The target is a type II toxin-antitoxin system toxin of the RelE/ParE family, from Chitinophagaceae. Its binding site spans an N-terminal strand (isoleucines, valine and tyrosine), a helical face mixing charged and hydrophobic residues, and a patch nearer the C-terminus.

Target sequence: MTYIIVYVTTAEKELSKLPENEFIKIQNAINSLSENPFPPGHIKLEGAKEKLYRIRKGNYRIIYSVQKNIITITILKIGHRKDVYRP

Starting antibody Fv: VH: QVQLVQSGAEVKKPGASVKVSCKASGYNFDNFVISWVRQAPGQGIEWMGWIFPIIDKINYAQKVQGRVTMTTDRSTSTAYMDLRSLRSDDTAVYYCARLGPPQVRIPDPTASKDVWGQGTTVTVSS VL: DVVMTQSPLSLPVTLGQPASISCRSSQSFPPLFARLRLNWFQQRPGQSPRRLIYKASNRASGVPDRFSGSGSGTDFTLKISRVEAEDVGFYYCMQDIFGTFTFGGGTKVEIK

The predicted pose of the binder on its target:
Amino acid sequence: MTYIIVYVTTAEKELSKLPENEFIKIQNAINSLSENPFPPGHIKLEGAKEKLYRIRKGNYRIIYSVQKNIITITILKIGHRKDVYRP
Amino acid sequence: QVQLVQSGAEVKKPGASVKVSCKASGYNFDNFVISWVRQAPGQGIEWMGWIFPIIDKINYAQKVQGRVTMTTDRSTSTAYMDLRSLRSDDTAVYYCARLGPPQVRIPDPTASKDVWGQGTTVTVSS
Amino acid sequence: DVVMTQSPLSLPVTLGQPASISCRSSQSFPPLFARLRLNWFQQRPGQSPRRLIYKASNRASGVPDRFSGSGSGTDFTLKISRVEAEDVGFYYCMQDIFGTFTFGGGTKVEIK
């Protein structure tokens, strides 16, 4: 089953600012979520009202939500692990 | 098989409103973005906005923000574009289109093909 | 504001000869990011537009292989290897970035 990948505008802007070599790695990691939204190394983020998940790729974190009933993954944030604004 | 059929031509006066319909058939309406564009006589294509029914998300072009409302009726697989406070420079052919490229947003690989409505001519003249 | 600039604006071509249309973006993005979001549309006289190319170089279903696209970053090209009479019309590049569709101004292809 293949999930639709949707980016919120802020996440797409974050994606657009990556160095090309990191963009390729992050884009591939995101694409792989469409086939398996819960890959090895995913974690569920506690304390959010909606169910949020995170994967890591290199120095980056990708935060997303999964809505199984509509087969949709929403990419909410792509950030460097040293992002002091998002503890 | 996959079709978008638009409502007929409209003639309006400045200050009026127009509502163009776009009835979809032959595919799962909820899973695809419906985009609206227009083309003034002798001019290029201008994007007006899109609506994505499955996530209830809408994005309008800045130029028409505040004058346009895009809606859907999922029970009839119909999209609507309502443009208010019409001006003579709103005279154009208006198109709806289903977004079909494999931009990882579309799970059905047979849906990589665009579908365009036939166009609706809106003439605004005093 | 991203602007997509096409050249030439008018392109008269002899039947059977090649045609080339360029499209330039005013804003720089990572080359693959931009490439994945670049499209070409054809509009024949009196018809609705149709997509020819997506992801800069992929032909849409039913598009003849005489159409090809290339480019990345800010510069993109549509080529027709051998122009046929049915290729007359307008050609538009378009980029889908940040939920906004930006069309180029168009290129008129005509036979002569």

H: and L: mark the binder's heavy and light chains, each numbered sequentially; unprefixed residues are the target's. Every structure and outcome here was computed, and none was measured. Each variant was compared with the parent sequence, the best design up to that point.

## Variant 1: CDR-L1

L:Phe29Val + L:Leu32Ile replaced a phenylalanine resting on Ser16 and a leucine that touched Phe23 and hydrogen-bonded through its backbone to Glu20. Predicted affinity was lower. L:Val29 made no lasting contact, while L:Ile32 met Glu20, Phe23 and Ile24 without the hydrogen bond. Either loss could have mattered.

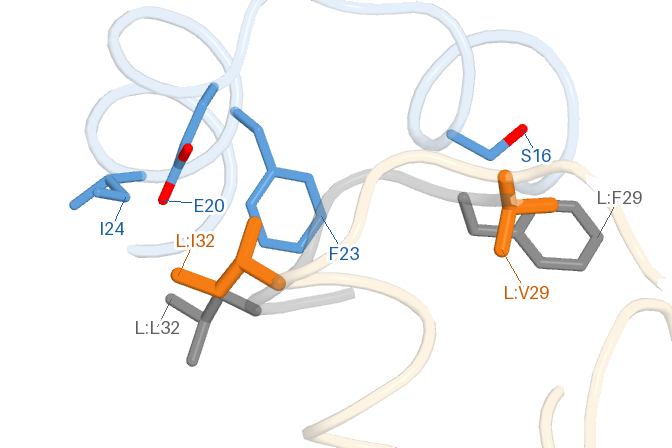
L:Leu32Ile and L:Phe29Val near Ser16, Glu20, Phe23 and Ile24, with old side chains gray, new ones orange and target residues blue. Each close-up shows one of several predicted models, with close polar atoms joined by dashes; some don't hold up in repeat predictions, and the text doesn't count them.

## Variant 2: CDR-L1

L:Leu32Arg + L:Phe33Tyr changed that leucine and its neighbor, which lay against Glu12, Leu15, Ser16 and Phe23. The variant ranked far worse and could not be placed reliably on the target. Adding polar groups beside hydrophobic Phe23 may have been costly.

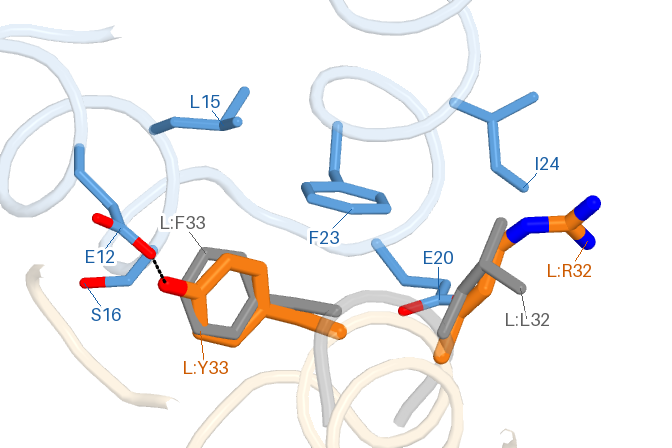
L:Phe33Tyr and L:Leu32Arg with Glu12, Leu15, Ser16, Glu20 and Phe23.

## Variant 3: CDR-L1 and CDR-L3

In L:Pro30Gln + L:Phe98Arg, the proline had touched Ser16, and the phenylalanine had covered Glu12, Lys13 and Ser16, its backbone hydrogen-bonded to Glu12. A much weaker binder was expected, with no dependable binding geometry. Lost loop rigidity and a positive charge near Lys13 were both plausible causes.

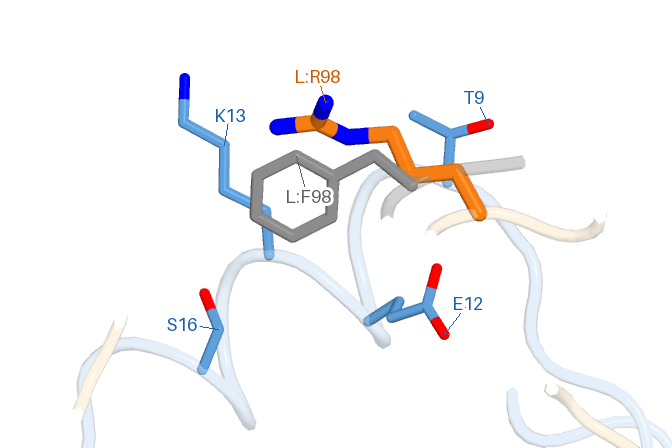
L:Phe98Arg beside Thr9, Glu12, Lys13 and Ser16.

## Variant 4: CDR-L1 and CDR-L3

L:Phe29Leu + L:Phe98Pro removed two aromatic rings that contacted Ser16. The pair was predicted to destabilize the complex severely, and its placement was uncertain. Proline lacks an amide hydrogen and restricts the backbone, which might have disrupted the bond to Glu12.

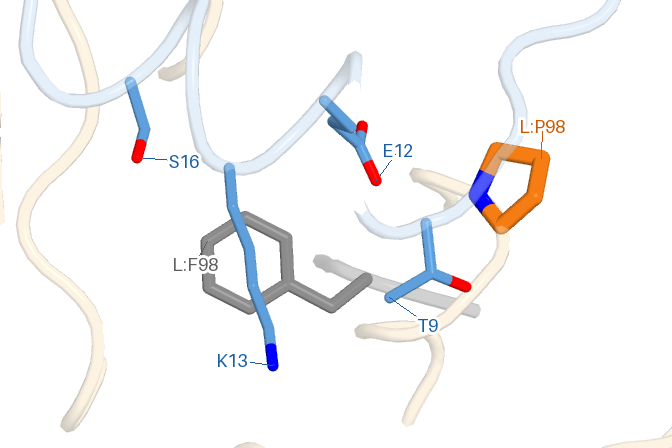
L:Phe98Pro, laid onto the earlier design's pose, with Thr9, Glu12, Lys13 and Ser16.

## Variant 5: CDR-L1

L:Phe29Asn + L:Leu32Val altered the contacts with Ser16, Glu20 and Phe23. This variant was predicted to bind more weakly. L:Asn29 only grazed Ser16, and L:Val32 reached Ile24 but lost the Glu20 hydrogen bond. Isoleucine had behaved likewise, suggesting that branching next to the backbone suited this position poorly.

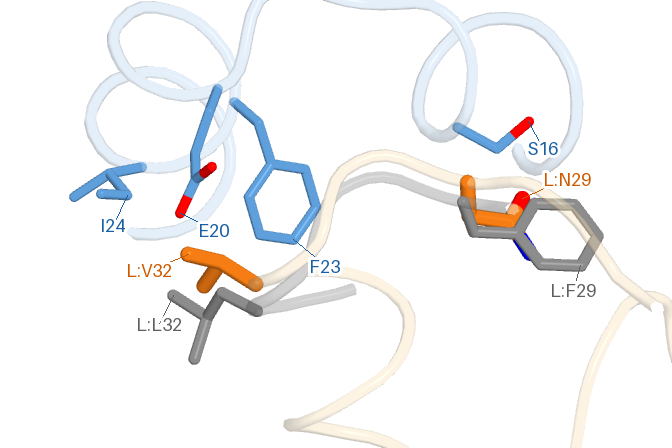
L:Leu32Val and L:Phe29Asn with Ser16, Glu20, Phe23 and Ile24.

## Variant 6: CDR-H2 and CDR-L3

H:Ile55Leu + L:Phe98Glu exchanged an isoleucine brushing Val6 and Ile70, along with the ring over Glu12, Lys13 and Ser16. It ranked worse. H:Leu55 settled against Val6 and Thr72, but L:Glu98 gave up Ser16, and L:Phe33 lost Glu12. An acid beside Glu12 may have been unfavorable despite nearby Lys13.

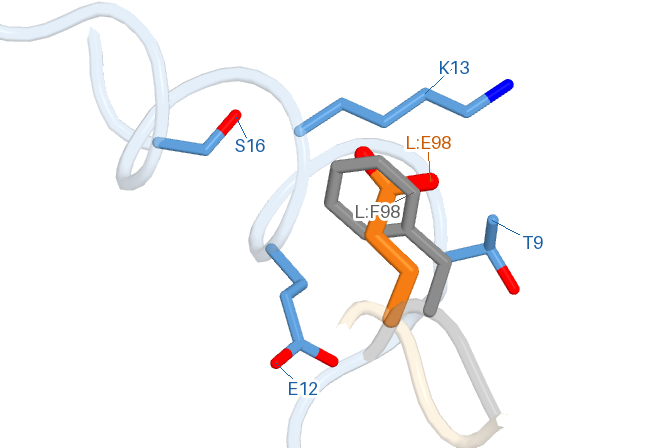
L:Phe98Glu against Thr9, Glu12, Lys13 and Ser16.

## Variant 7: CDR-H2 and CDR-H3

H:Phe52Leu + H:Arg105Tyr replaced residues with only marginal contacts, to Val6 and to Ile4 and Ile5 respectively. Predicted affinity was much higher, and this became the parent sequence.

H:Leu52 met Ile4, while H:Tyr105 lay against Ile5 and Asn31 and formed a backbone-to-backbone hydrogen bond with Ile5. H:Ile55 and H:Lys57 also engaged Val6, and H:Gln103 hydrogen-bonded to Glu12. An aromatic ring probably suited the hydrophobic strand better than a charged arginine, though neither substitution was tested alone.

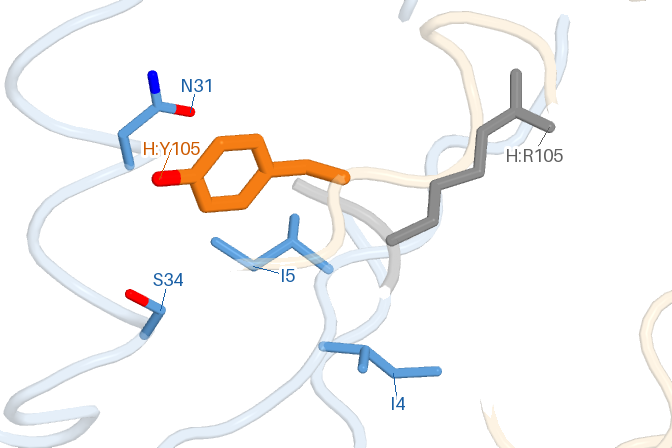
H:Arg105Tyr with Ile4, Ile5, Asn31 and Ser34.

## Variant 8: CDR-H3 and CDR-L3

H:Pro102Ile + L:Phe98Ser changed a proline skimming Tyr7 and the ring over Glu12, Lys13 and Ser16. Far weaker binding was predicted. Both new residues made only glancing contacts, and H:Gln103 lost its hydrogen bonds to Thr9 and Glu12, so the disturbance apparently spread beyond the substituted positions.

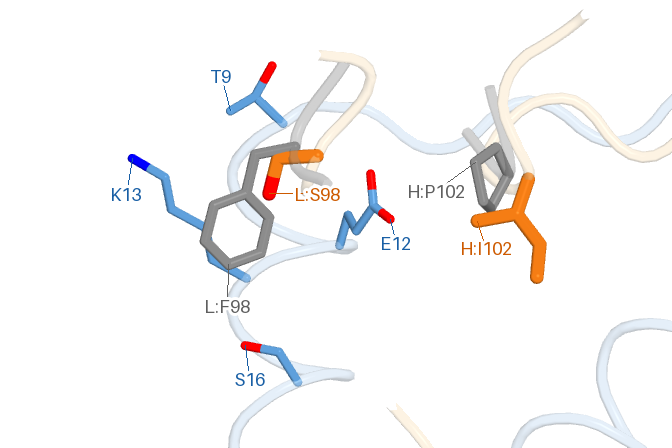
L:Phe98Ser and H:Pro102Ile near Thr9, Glu12, Lys13 and Ser16.

## Variant 9: CDR-H3

H:Pro102Ser + H:Lys113Arg altered the same proline near Tyr7 and a lysine with no persistent target contact. The variant was expected to be a stronger binder and became the parent sequence, keeping the substitutions of variant 7.

Neither new residue gained a contact, so the reason was unclear. Elsewhere, H:Ile55 gained Ile70 and Thr72 and L:Phe98 gained Thr9, while H:Leu52 and H:Ile106 left Ile4. The loop may have shifted the whole interface.

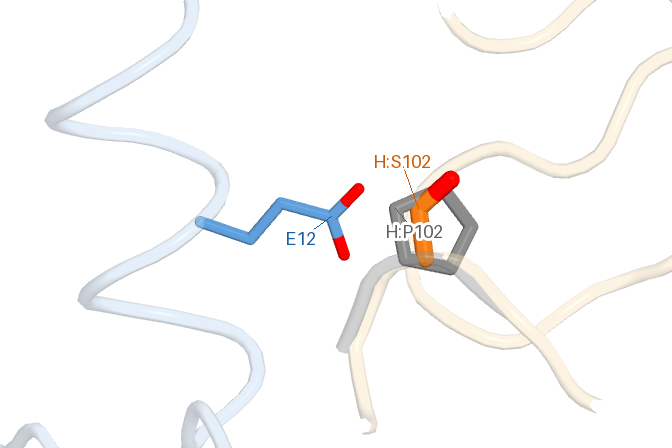
H:Pro102Ser shown with Glu12.

## Variant 10: CDR-H2 and CDR-L3

H:Ile54Tyr + L:Phe98His replaced an isoleucine touching Ile70 and the ring now spanning Thr9, Glu12, Lys13 and Ser16. Predicted affinity fell. H:Tyr54 kept Ile70, and L:His98 added a hydrogen bond to Glu12 but lost Thr9 and Ser16. H:Gln103 traded Glu12 for the Tyr7 backbone. The new bonds perhaps could not repay the lost coverage.

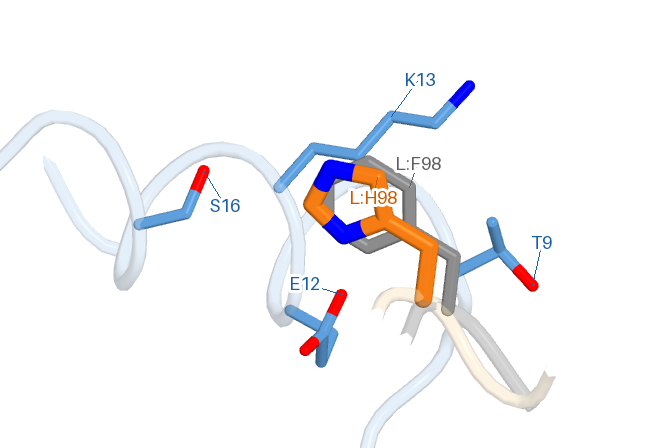
L:Phe98His with Thr9, Glu12, Lys13 and Ser16.

## Variant 11: CDR-H2 and CDR-L3

H:Ile54Leu + L:Gly99Leu changed the Ile70 contact and a glycine just within reach of Glu12. It ranked far worse. H:Leu54 retained Ile70 and the L:Leu99 backbone bonded to Glu12, but H:Gln103 and L:Phe98 both lost their hold on Thr9. A side chain replacing glycine may have crowded that corner.

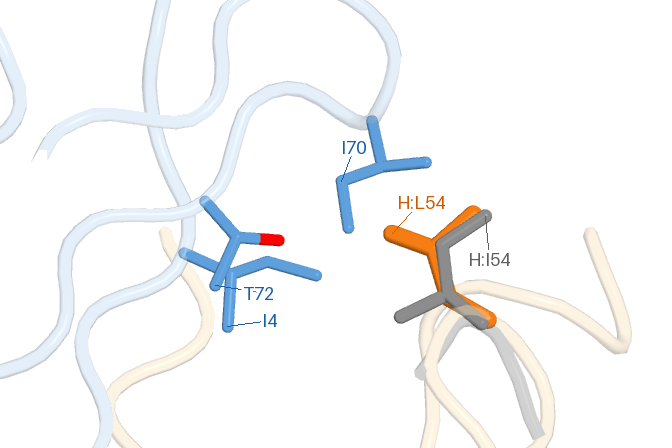
H:Ile54Leu near Ile4, Ile70 and Thr72.

## Variant 12: CDR-L1 and CDR-L3

L:Phe33Leu + L:Phe98Val took away two rings on Glu12 and Ser16, the first also touching Phe23 and the second Thr9 and Lys13. The complex was predicted to be greatly destabilized. L:Leu33 lost Glu12, and L:Val98 lost Thr9, Ser16 and its backbone bond. Hydrophobicity alone seemed insufficient to replace those broad, flat surfaces.

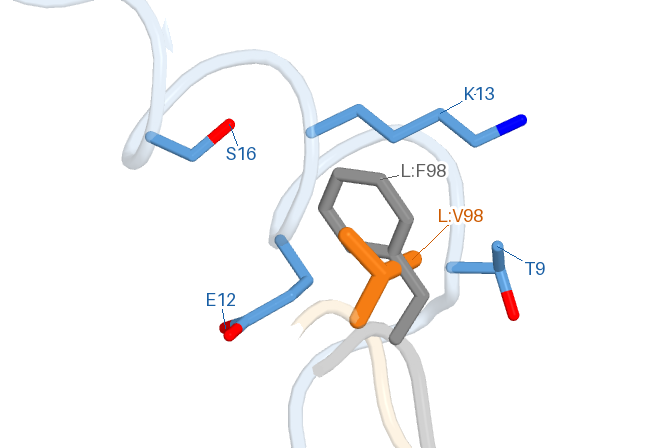
L:Phe98Val beside Thr9, Glu12, Lys13 and Ser16.

## Variant 13: CDR-L1 and CDR-L3

L:Leu32Arg + L:Phe98Lys replaced the leucine against Glu20, Phe23 and Ile24 and the ring spanning Thr9 to Ser16. A weaker binder was expected. L:Arg32 kept the leucine's contacts and added a salt bridge to Glu20, whereas L:Lys98 scarcely reached Glu12. The lost ring probably outweighed any benefit from the charge pair.

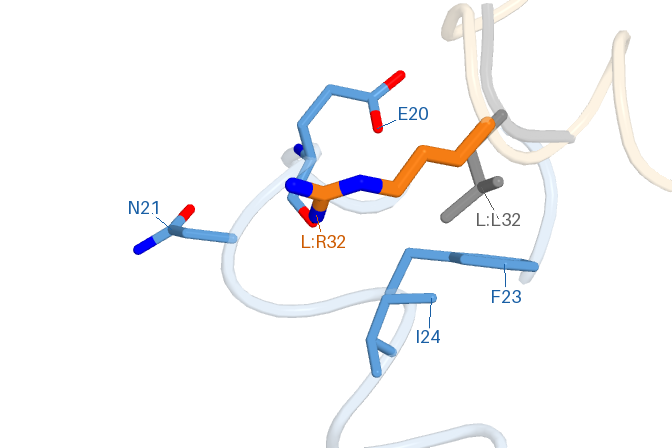
L:Leu32Arg with Glu20, Asn21, Phe23 and Ile24.

## Variant 14: CDR-H1 and CDR-L3

H:Asn31Arg + L:Phe98Gly changed an asparagine on Ile4 and removed the side chain covering Thr9, Glu12, Lys13 and Ser16. Predicted affinity was about the same, and the parent sequence stayed. L:Gly98 had little contact, but H:Arg31 hydrogen-bonded to the backbones of Thr2, Ile70 and Ile71. Those bonds may have offset the missing ring, although no variant separated the effects.

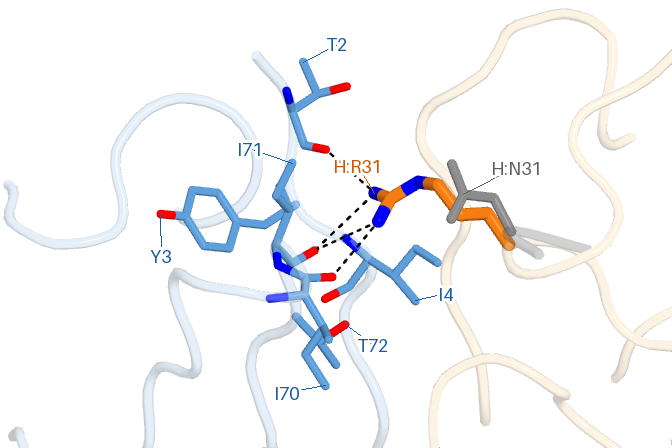
H:Asn31Arg among Thr2, Ile4, Ile70 and Ile71.

## Variant 15: CDR-L1 and CDR-L3

L:Phe33Ala + L:Phe98Arg replaced the two rings sharing Glu12 and Ser16. The variant was predicted to bind more weakly. L:Ala33 retained only Ser16, L:Arg98 sat close to Lys13, and H:Gln103 lost its bonds to Thr9 and Glu12. Charge repulsion likely compounded the reduced packing.

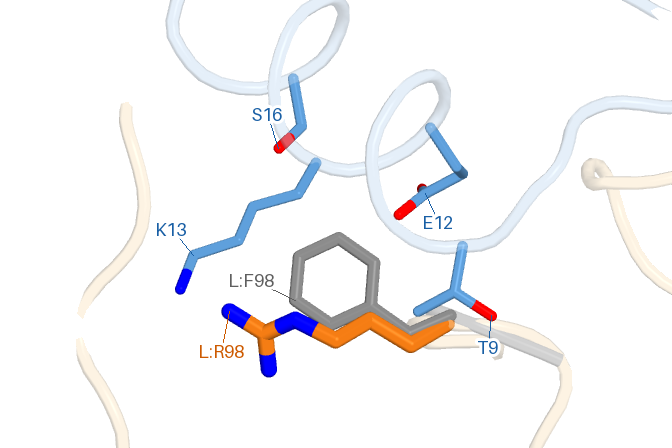
L:Phe98Arg near Thr9, Glu12, Lys13 and Ser16.

## Variant 16: CDR-H3 and CDR-L3

H:Pro107Arg + L:Phe98Trp exchanged a proline lying on Thr2, Tyr3 and Ile4 and the ring across Thr9 to Ser16. It ranked about level with the parent sequence, which was retained. L:Trp98 preserved all the phenylalanine's contacts, consistent with a large aromatic fitting here. H:Arg107 traded Tyr3 and Ile4 for hydrogen bonds to Asn31 and Ser34 and a salt bridge to Glu35, possibly an even exchange.

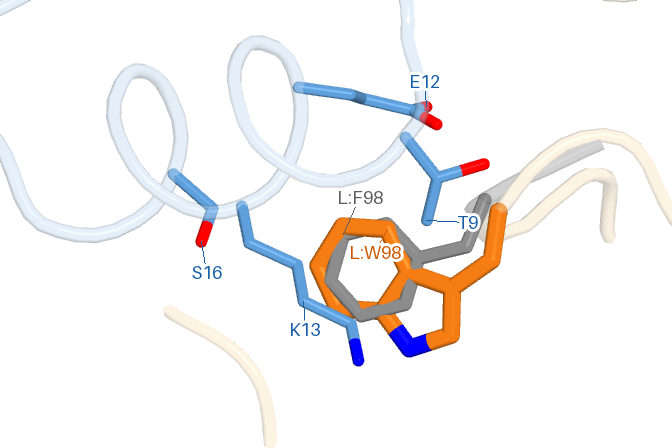
L:Phe98Trp over Thr9, Glu12, Lys13 and Ser16.

## Variant 17: CDR-L1 and CDR-L3

L:Leu32Tyr + L:Gly99His enlarged the leucine on Glu20, Phe23 and Ile24 and the glycine near Glu12. Predicted affinity was far lower. L:Tyr32 bonded to the Ser16 and Leu18 backbones but lost Ile24 and the Glu20 bond. L:His99 bonded to Tyr7 and Thr9, while H:Gln103 lost its Thr9 bond. As in variant 11, bulk at L:99 may have displaced that glutamine.

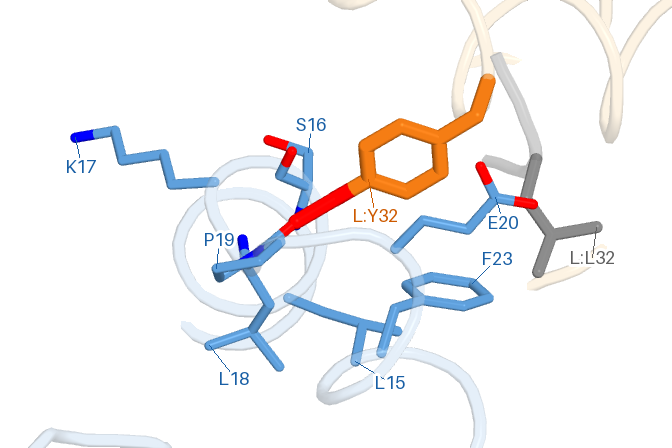
L:Leu32Tyr with Ser16, Leu18, Pro19, Glu20 and Phe23.

## The best design and what the target wants

Variant 9 was best overall, carrying H:Phe52Leu + H:Pro102Ser + H:Arg105Tyr + H:Lys113Arg. It ranked far better than the start and had a confidently modelled interface.

Final sequence: VH: QVQLVQSGAEVKKPGASVKVSCKASGYNFDNFVISWVRQAPGQGIEWMGWILPIIDKINYAQKVQGRVTMTTDRSTSTAYMDLRSLRSDDTAVYYCARLGPSQVYIPDPTASRDVWGQGTTVTVSS VL: DVVMTQSPLSLPVTLGQPASISCRSSQSFPPLFARLRLNWFQQRPGQSPRRLIYKASNRASGVPDRFSGSGSGTDFTLKISRVEAEDVGFYYCMQDIFGTFTFGGGTKVEIK

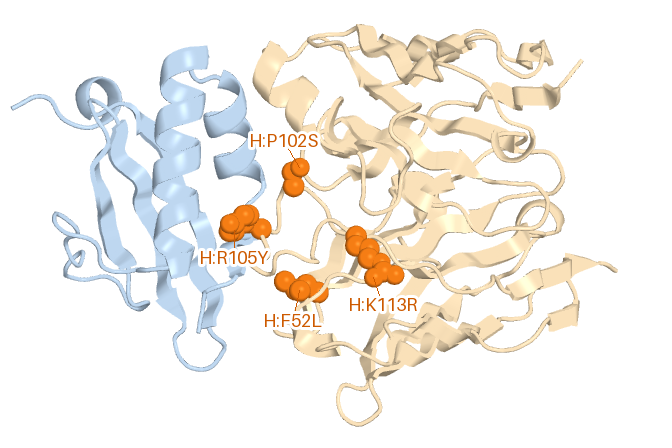
The final complex, with the target pale blue, the binder pale orange and side chains that differ from the start as orange spheres.

Along the target's strand, the predictions favored backbone pairing supported by packing: tyrosine at H:105 on Ile5, and glutamine at H:103 pairing with Tyr7 while bonding to Thr9 and Glu12. Isoleucines at H:54 and H:55 covered the hydrophobic patch around Ile70 and Val6, with H:Pro107 on Thr2 to Ile4.

On the helical face, they favored large aromatics at L:33 and L:98, leucine at L:32 with its backbone bond to Glu20, and glycine at L:99, alongside the salt bridge from L:Arg37 to Glu12. They argued against bulk at L:99, isoleucine or valine at L:32, and small or charged residues at L:98, although glycine there broke even when paired with H:Arg31. Since all substitutions came in pairs, these preferences remain inferences, but new hydrogen bonds and salt bridges generally brought no predicted gain when existing packing was sacrificed.